Side-chain changes in a minibinder against a putative Se/S carrier protein

The starting design is an 86-residue minibinder that lays its second and third helices against the target, a putative Se/S carrier protein-like domain-containing protein from the Terrabacteria group. All structures and binding effects described here are computed estimates that only experiments could confirm.

Target sequence, possibly one domain of the full protein: MREKTLKLIITFHTTAAAMAMEKICALRGLPGRLGPVPRSVTSDCGIAWWADPEERFLFETGEDFPEFEGIYEVLSYNS

Starting binder sequence: SKKKEIKLLKKKQKKAIKVINRVLKEWKKREGIEPPMLNPDSDEDFEIHEPLYEWAVDRGLMNDEDKVYFLNWFHVSDKLKKLLSQ

Predicted starting complex, target first:
């Protein structure tokens, strides 16, 4: 039986910003990965950064990230 | 206009399908197993889409443009469906 788990979802205004996020996180060793924006979240582009809720502070307190559209916690089957 | 937006979304969807099909063809070649079908209306296939993305990235199968089309496929398909139902 698959179990939904809470995921941290960061959305962006543009696909360029989302792709920049991947490069920045890889360079700095930050957790997470690109993924589609869940249907429960409205976003300007369809690409989000997926991470764990426990990692939220890394993204809220860091510098030189692309501008975020929003940060959400969403129940998802992807665990 | 609505008609122009529908045309653009259909173009983006077709490009996404090309990238996804190329990845699925490579998956079948390398894994020897029939690839899953991706249905943009299916929550179950939404769950498969991201692991397939990661599989392809790990193997260097997509450039940045391909990644954008691949990852946006559900979003584009949902927008198109909504516009066509109006």
């Amino acid at each position: 039986m698959r179990e939904k788990t809470l995921k941290l979802i960061i959305t962006f205004h543009t696909t360029a910003a989302a792709m920049a996020m991947e490069k920045i996180c890889a360079l700095r060793g930050l957790p997470g990965r690109l993924g589609p924006v869940p249907r429960s979240v409205t976003s300007d582009c369809g690409i989000a950064w997926w991470a764990d809720p426990e990692e939220r502070f890394l993204f809220e307190t860091g510098e030189d990230f692309p501008e975020f559209e929003g940060i959400y916690e969403v129940l998802s089957y992807n665990s | 206009s609505k008609k122009k937006e529908i045309k653009l979304l259909k173009k983006k969807q077709k490009k996404a399908i090309k990238v996804i099909n190329r990845v699925l063809k490579e998956w079948k070649k390398r894994e020897g197993i029939e690839p899953p079908m991706l249905n943009p209306d299916s929550d179950e296939d939404f769950e498969i889409h991201e692991p397939l993305y990661e599989w392809a990235v790990d193997r260097g199968l997509m450039n940045d443009e391909d990644k954008v089309y691949f990852l946006n496929w559900f979003h584009v398909s949902d927008k198109l469906k909504k516009l066509l139902s109006q």

Binder helix 3 sets V68 against target T15, M19 and I47, and L71 against target L34, G35 and I47. Nearby, binder D64 and K67 form salt bridges with target K23 and E22, respectively. Helix 2 follows the target strand from R33 to P36, while binder P40, D43 and D78 gather around R39 in the target loop beyond it. Each mutant is made from and compared with the working design, the best so far, which is initially this starting sequence.

The first mutant combines F46W and E50Y in helix 2 and is predicted to be neutral. The tryptophan keeps the phenylalanine's contacts with target P36 and P38 but exchanges V37 for target W50. The tyrosine replaces a salt bridge to target R33 with a hydrogen bond and adds contact with G35. The larger rings seem to trade interactions of similar worth, and neither is kept.

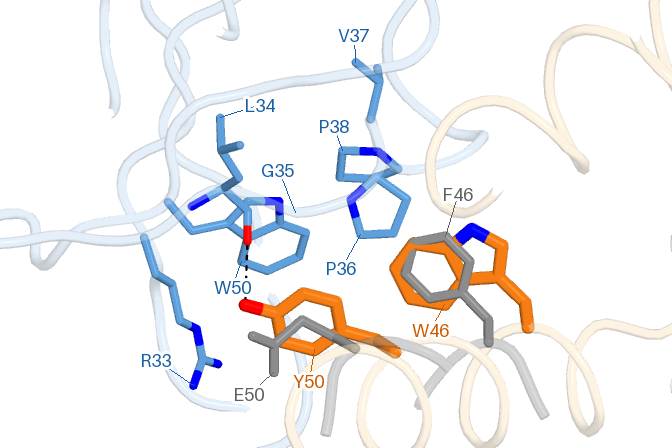
F46W and E50Y near target R33, P36, P38 and W50, with old side chains in gray, new ones in orange and target residues in blue. Dashes in these pictures mark polar contacts in a single prediction; only those that persist from model to model count as bonds in the text.

M37L with S42D is also predicted to be neutral. Both changes lie in the binder loop before helix 2. Neither methionine nor leucine at 37 has a lasting contact with the target, and the aspartate at 42, like the serine, only grazes target R39. An opposite charge at that fringe apparently adds little, and the working design stands.

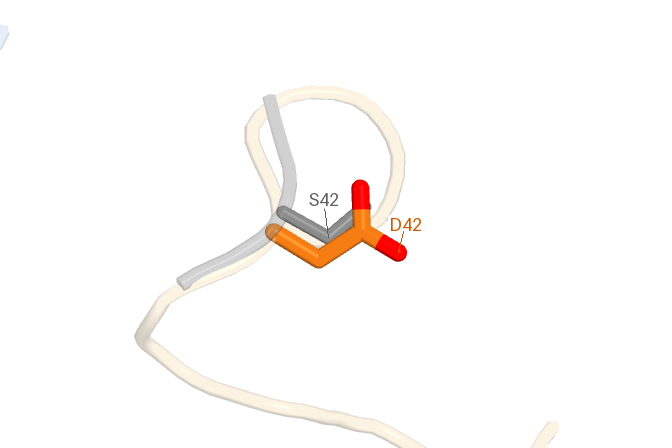
S42D in the binder loop, with no target residue near enough to be drawn.

For E47Y, in helix 2, the prediction is neutral. The glutamate rests against Y77 in a target loop, and the tyrosine does the same, while binder N72 loses contact with target I47. Pairing aromatic side chains here brings no evident advantage, so the change is set aside.

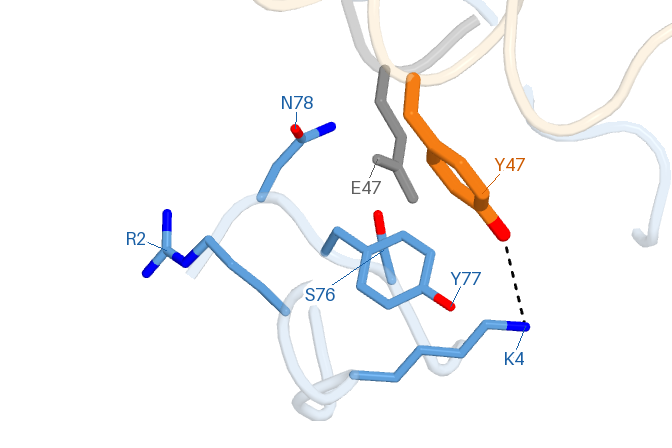
E47Y beside target R2, K4, S76, Y77 and N78.

Changing the same residue to isoleucine, E47I, is likewise predicted to be neutral. The contact with target Y77 disappears, and binder N72 again leaves target I47. Since the outcome is similar whether or not position 47 touches Y77, that contact probably contributes little. Binder E47 stays.

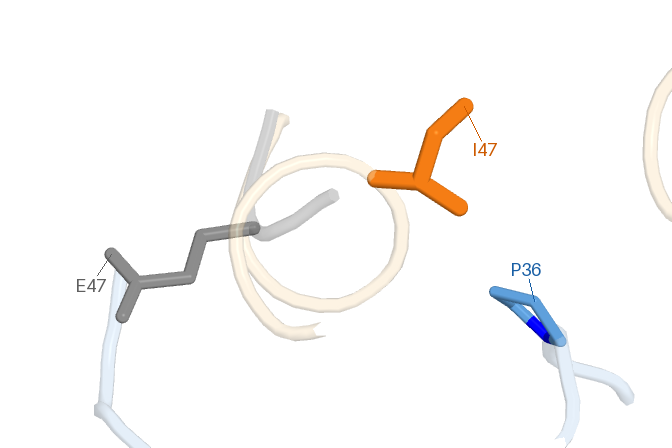
E47I near target P36, with the old binder laid onto the new pose.

D64E and V68L, together in helix 3, are predicted to be strongly deleterious. Binder D64 lay against target M19 and paired with K23, whereas the longer glutamate loses both and sits near the like charge of target E22. The leucine retains only M19 from the valine's site among target T15, M19 and I47, and binder K67 loses its hold on M19 and E22. Both changes preserve chemical class, so this patch appears sensitive to length and shape, although their effects cannot be separated. Both are discarded.

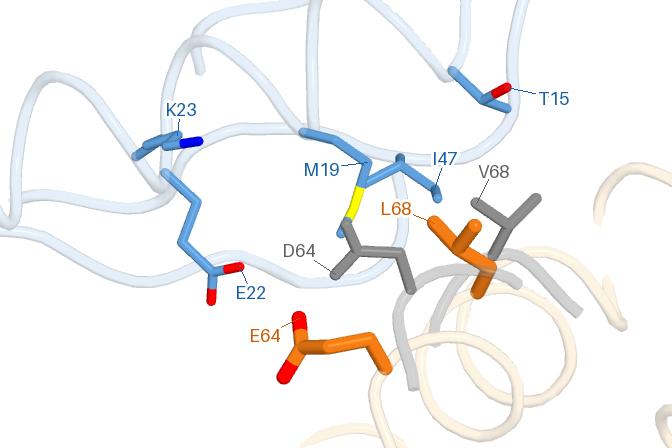
D64E and V68L facing target T15, M19, E22, K23 and I47.

The mutant carrying E54N in helix 2 and N72Q in helix 3 is predicted to be beneficial. Where the glutamate simply lay against target R33, the asparagine also hydrogen-bonds to it, and binder D58 gains a salt bridge to the same arginine. The glutamine at 72 stays against target I47 and moves the hydrogen bond from the backbone of target G46 to that of C45. Better placement of polar groups at either site could account for the gain. Both changes enter the working design.

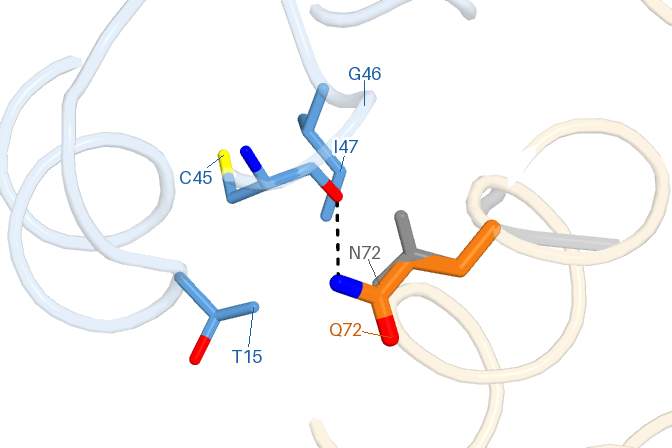
N72Q with target T15, C45, G46 and I47.

A neutral effect is predicted for P40E with F46E. The loop change removes a backbone hydrogen bond between binder position 40 and target R39, while the glutamate at 46 bonds to the backbone of R39 and still touches target P38. Binder E50 and Y53 lose their packing on target P36 and L34. The new interactions may offset these losses, and the pair is not carried forward.

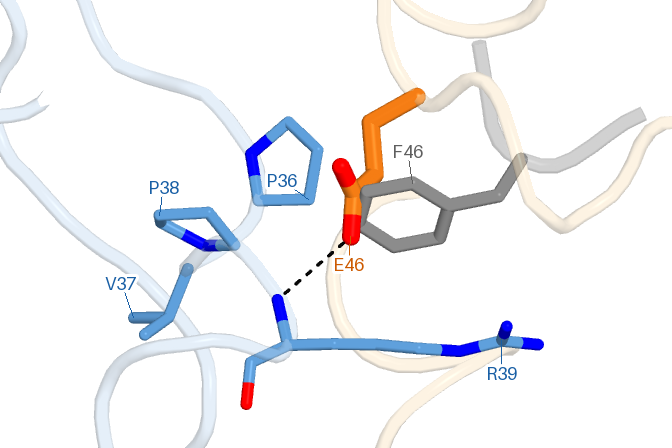
F46E alongside target P36, V37, P38 and R39.

E50Q on its own is predicted to be beneficial. In the working design, this helix 2 glutamate touches only target P36, without the salt bridge to R33 that it had at the start. The glutamine lies against target G35, P36, W50 and N78 and hydrogen-bonds to N78. An uncharged amide is generally easier to bury than a carboxylate of the same size, which may let it settle onto this partly nonpolar surface. The working design takes up Q50.

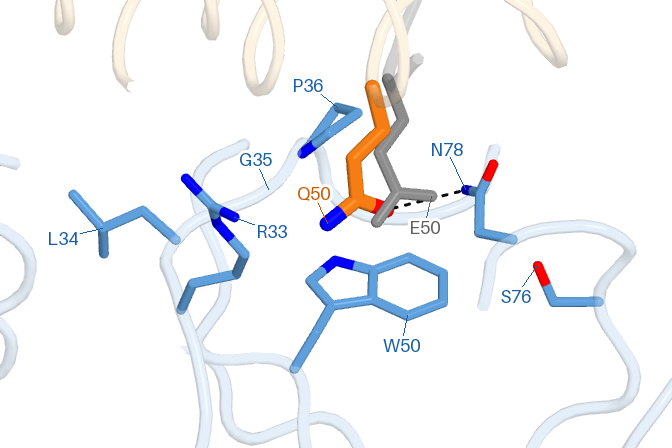
E50Q among target R33, G35, P36, W50 and N78.

Combining Q50H with N54D is predicted to be deleterious. In this mutant the histidine finds no stable partner, so the glutamine's packing and its bond to target N78 are lost. The aspartate forms a salt bridge with target R33, but binder D58 loses its own, suggesting that the acids compete for the arginine. Binder V68 also parts from target I47. Either change could be responsible, and the working design keeps Q50 and N54.

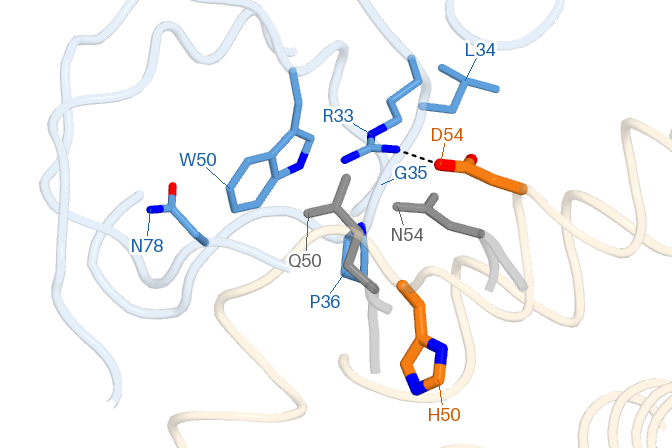
Q50H and N54D near target R33 to P36, W50 and N78.

L71V, in the middle of helix 3, is predicted to be strongly deleterious. The leucine spans target L34, G35, P36 and I47, while the shorter valine reaches only G35 and I47. Binder V68 loses I47 as well, and binder N54 loses its hydrogen bond to target R33. Because glycine has no side chain, filling the space over G35 plausibly takes the reach of leucine, which also favors a helix more than valine does. L71 is retained.

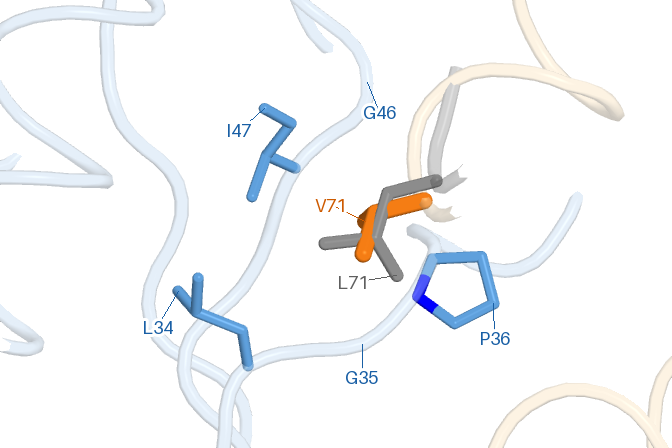
L71V over target L34, G35, P36, G46 and I47.

The prediction for F46H is neutral. The phenylalanine lies on target P36 and P38, whereas the histidine turns to target R39, packing against it and forming a hydrogen bond. Binder P40 and F74 meanwhile lose their contacts with that arginine, so it seems merely to change partners. The working design is unchanged.

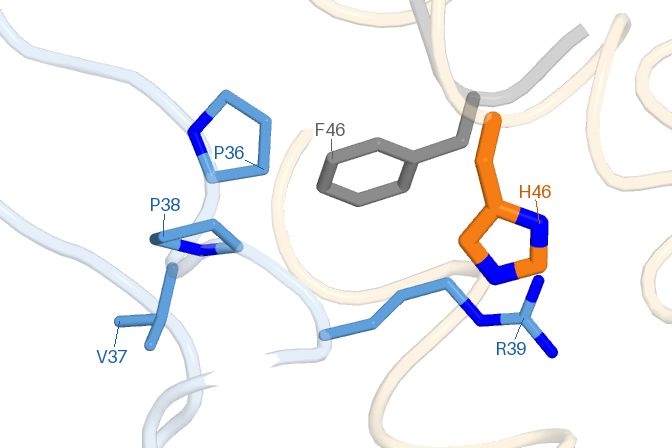
F46H next to target P36, V37, P38 and R39.

E65K reverses a charge on helix 3 and is predicted to be neutral. Although the position adjoins binder D64, neither glutamate nor lysine engages the target in a sustained way, which probably explains the tolerance. The change is not kept.

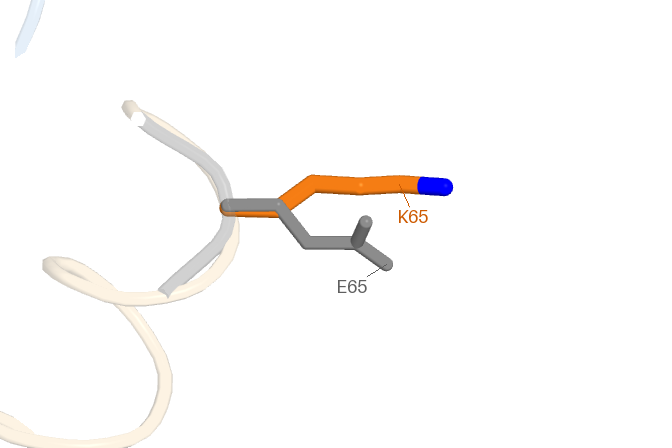
E65K on the binder, with no target residue within drawing distance.

F46D, too, has a neutral predicted effect. Packing on target P36 and P38 gives way to a salt bridge with target R39, and binder S42 gains a backbone hydrogen bond to that residue. Position 46 thus appears about equally served by an aromatic ring on the prolines or a polar group near the arginine. F46 remains in place.

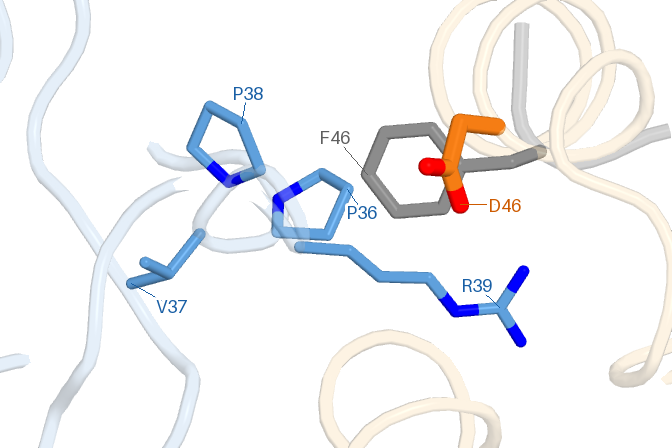
F46D with the target segment from P36 to R39.

W27Y together with Q50H is predicted to be beneficial. Position 27, in binder helix 1, has no persistent target contact before or after. The histidine at 50 rests on target P36 and W50, giving up the glutamine's contacts with G35 and N78, and binder D41 gains a backbone hydrogen bond to target R39. A ring may suit the proline and tryptophan surface, but the contacts do not clearly explain the gain. Histidine made no such contacts when paired with N54D, so its role seems to depend on context, and neither change can be credited alone. Both pass into the working design.

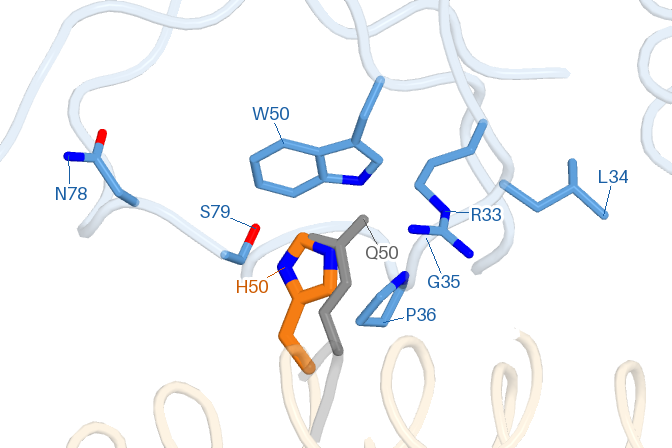
Q50H near target G35, P36, W50, N78 and S79.

A strongly deleterious effect is predicted for L71P. The leucine covered target L34, G35, P36 and I47, but the mutant cannot be placed reliably on the target, so its contacts are unknown. Proline lacks both the reach of leucine and the backbone amide hydrogen needed within a helix, and it probably distorts helix 3. The change is dropped.

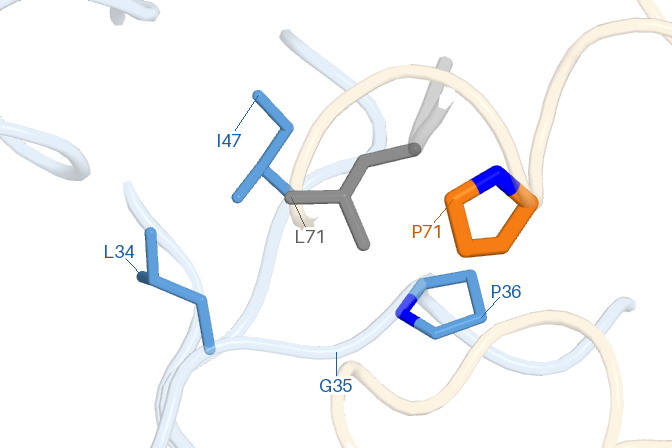
L71P laid onto the earlier design's pose, with target L34, G35, P36 and I47.

N54W is predicted to be deleterious. The tryptophan loses the asparagine's hydrogen bond to target R33, although it touches target R33, W50 and S79 and bonds to the backbone of L34. On helix 3, binder K67 loses its salt bridge to target E22, and binder V68 loses target I47. Accommodating the bulky ring may shift the binder at a cost greater than the local gain, so N54 stays.

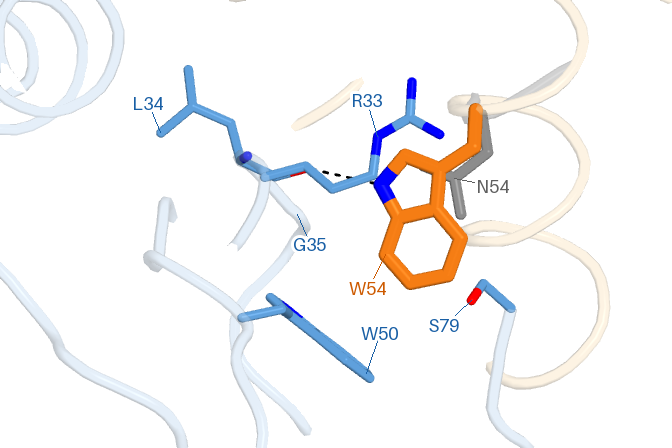
N54W among target R33, L34, G35, W50 and S79.

The pair E47H and Q72Y is predicted to be strongly deleterious. The histidine touches target Y77 just as the glutamate did. The tyrosine lies against target T15 and C45 but gives up the glutamine's hydrogen bond to the C45 backbone and its contact with I47, which binder V68 also loses. Given the earlier tolerance at position 47, Q72Y is the likelier cause, though it is not tested alone. Neither change is adopted.

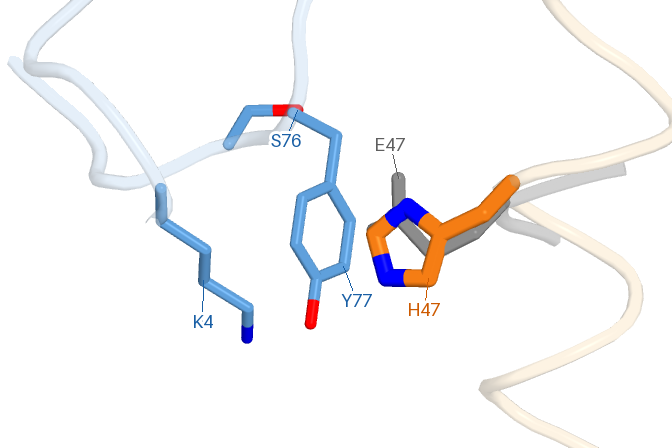
E47H beside target K4, S76 and Y77.

K79A, toward the end of helix 3, is predicted to be neutral. The lysine only brushes target D44, and the alanine has no lasting contact. The backbone hydrogen bond between binder D41 and target R39 also disappears, suggesting that neither interaction matters much. The lysine is kept.

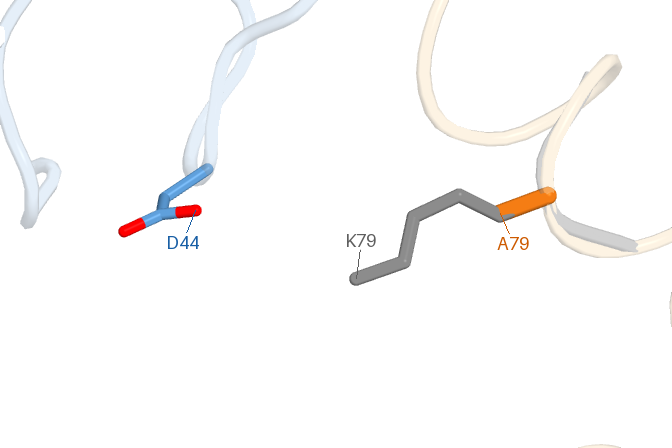
K79A near target D44.

The best design overall carries W27Y, E50H, E54N and N72Q relative to the start. It is predicted to bind far better than the starting design, and its interface is modelled with confidence.

Final binder sequence: SKKKEIKLLKKKQKKAIKVINRVLKEYKKREGIEPPMLNPDSDEDFEIHHPLYNWAVDRGLMNDEDKVYFLQWFHVSDKLKKLLSQ

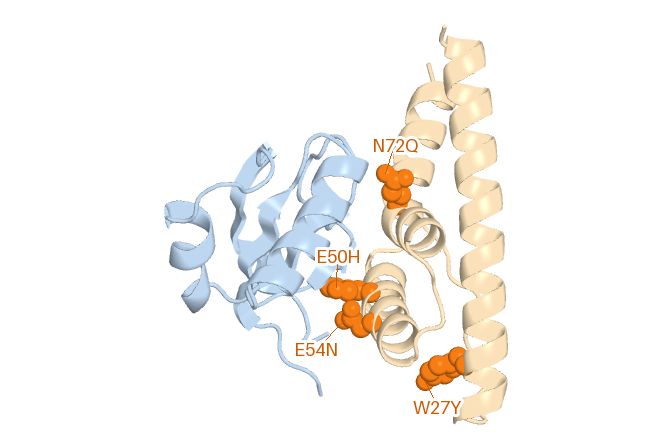
The whole final complex, with the target in pale blue, the binder in pale orange and the side chains that differ from the start as orange spheres.

Against this target, the predictions favor above all a closely fitted helix 3. They call for leucine at binder position 71 to cover target L34 to P36 and I47, and for valine at 68 together with aspartate at 64 around target M19, with binder K67 paired to target E22. At 72 they favor an amide, glutamine in the best design, that bonds to the target loop backbone while touching I47. Every deleterious mutant that can be placed on the target loses the contact between binder V68 and target I47, which makes it a useful sign of a well-seated helix.

On helix 2, the predictions favor glutamine at 50, or histidine in company with binder Y27, against target P36 and W50. They also favor a small neutral hydrogen-bonding residue at 54, leaving binder D58 to pair with target R33. Binder D43 and D78 form salt bridges with target R39, though their importance is untested, and positions 37, 40, 42, 46, 47, 65 and 79 tolerate the changes tried. The changes to avoid are valine or proline at 71, joint lengthening of 64 and 68, tryptophan at 54 and, less certainly, aspartate at 54 or a large aromatic ring at 72.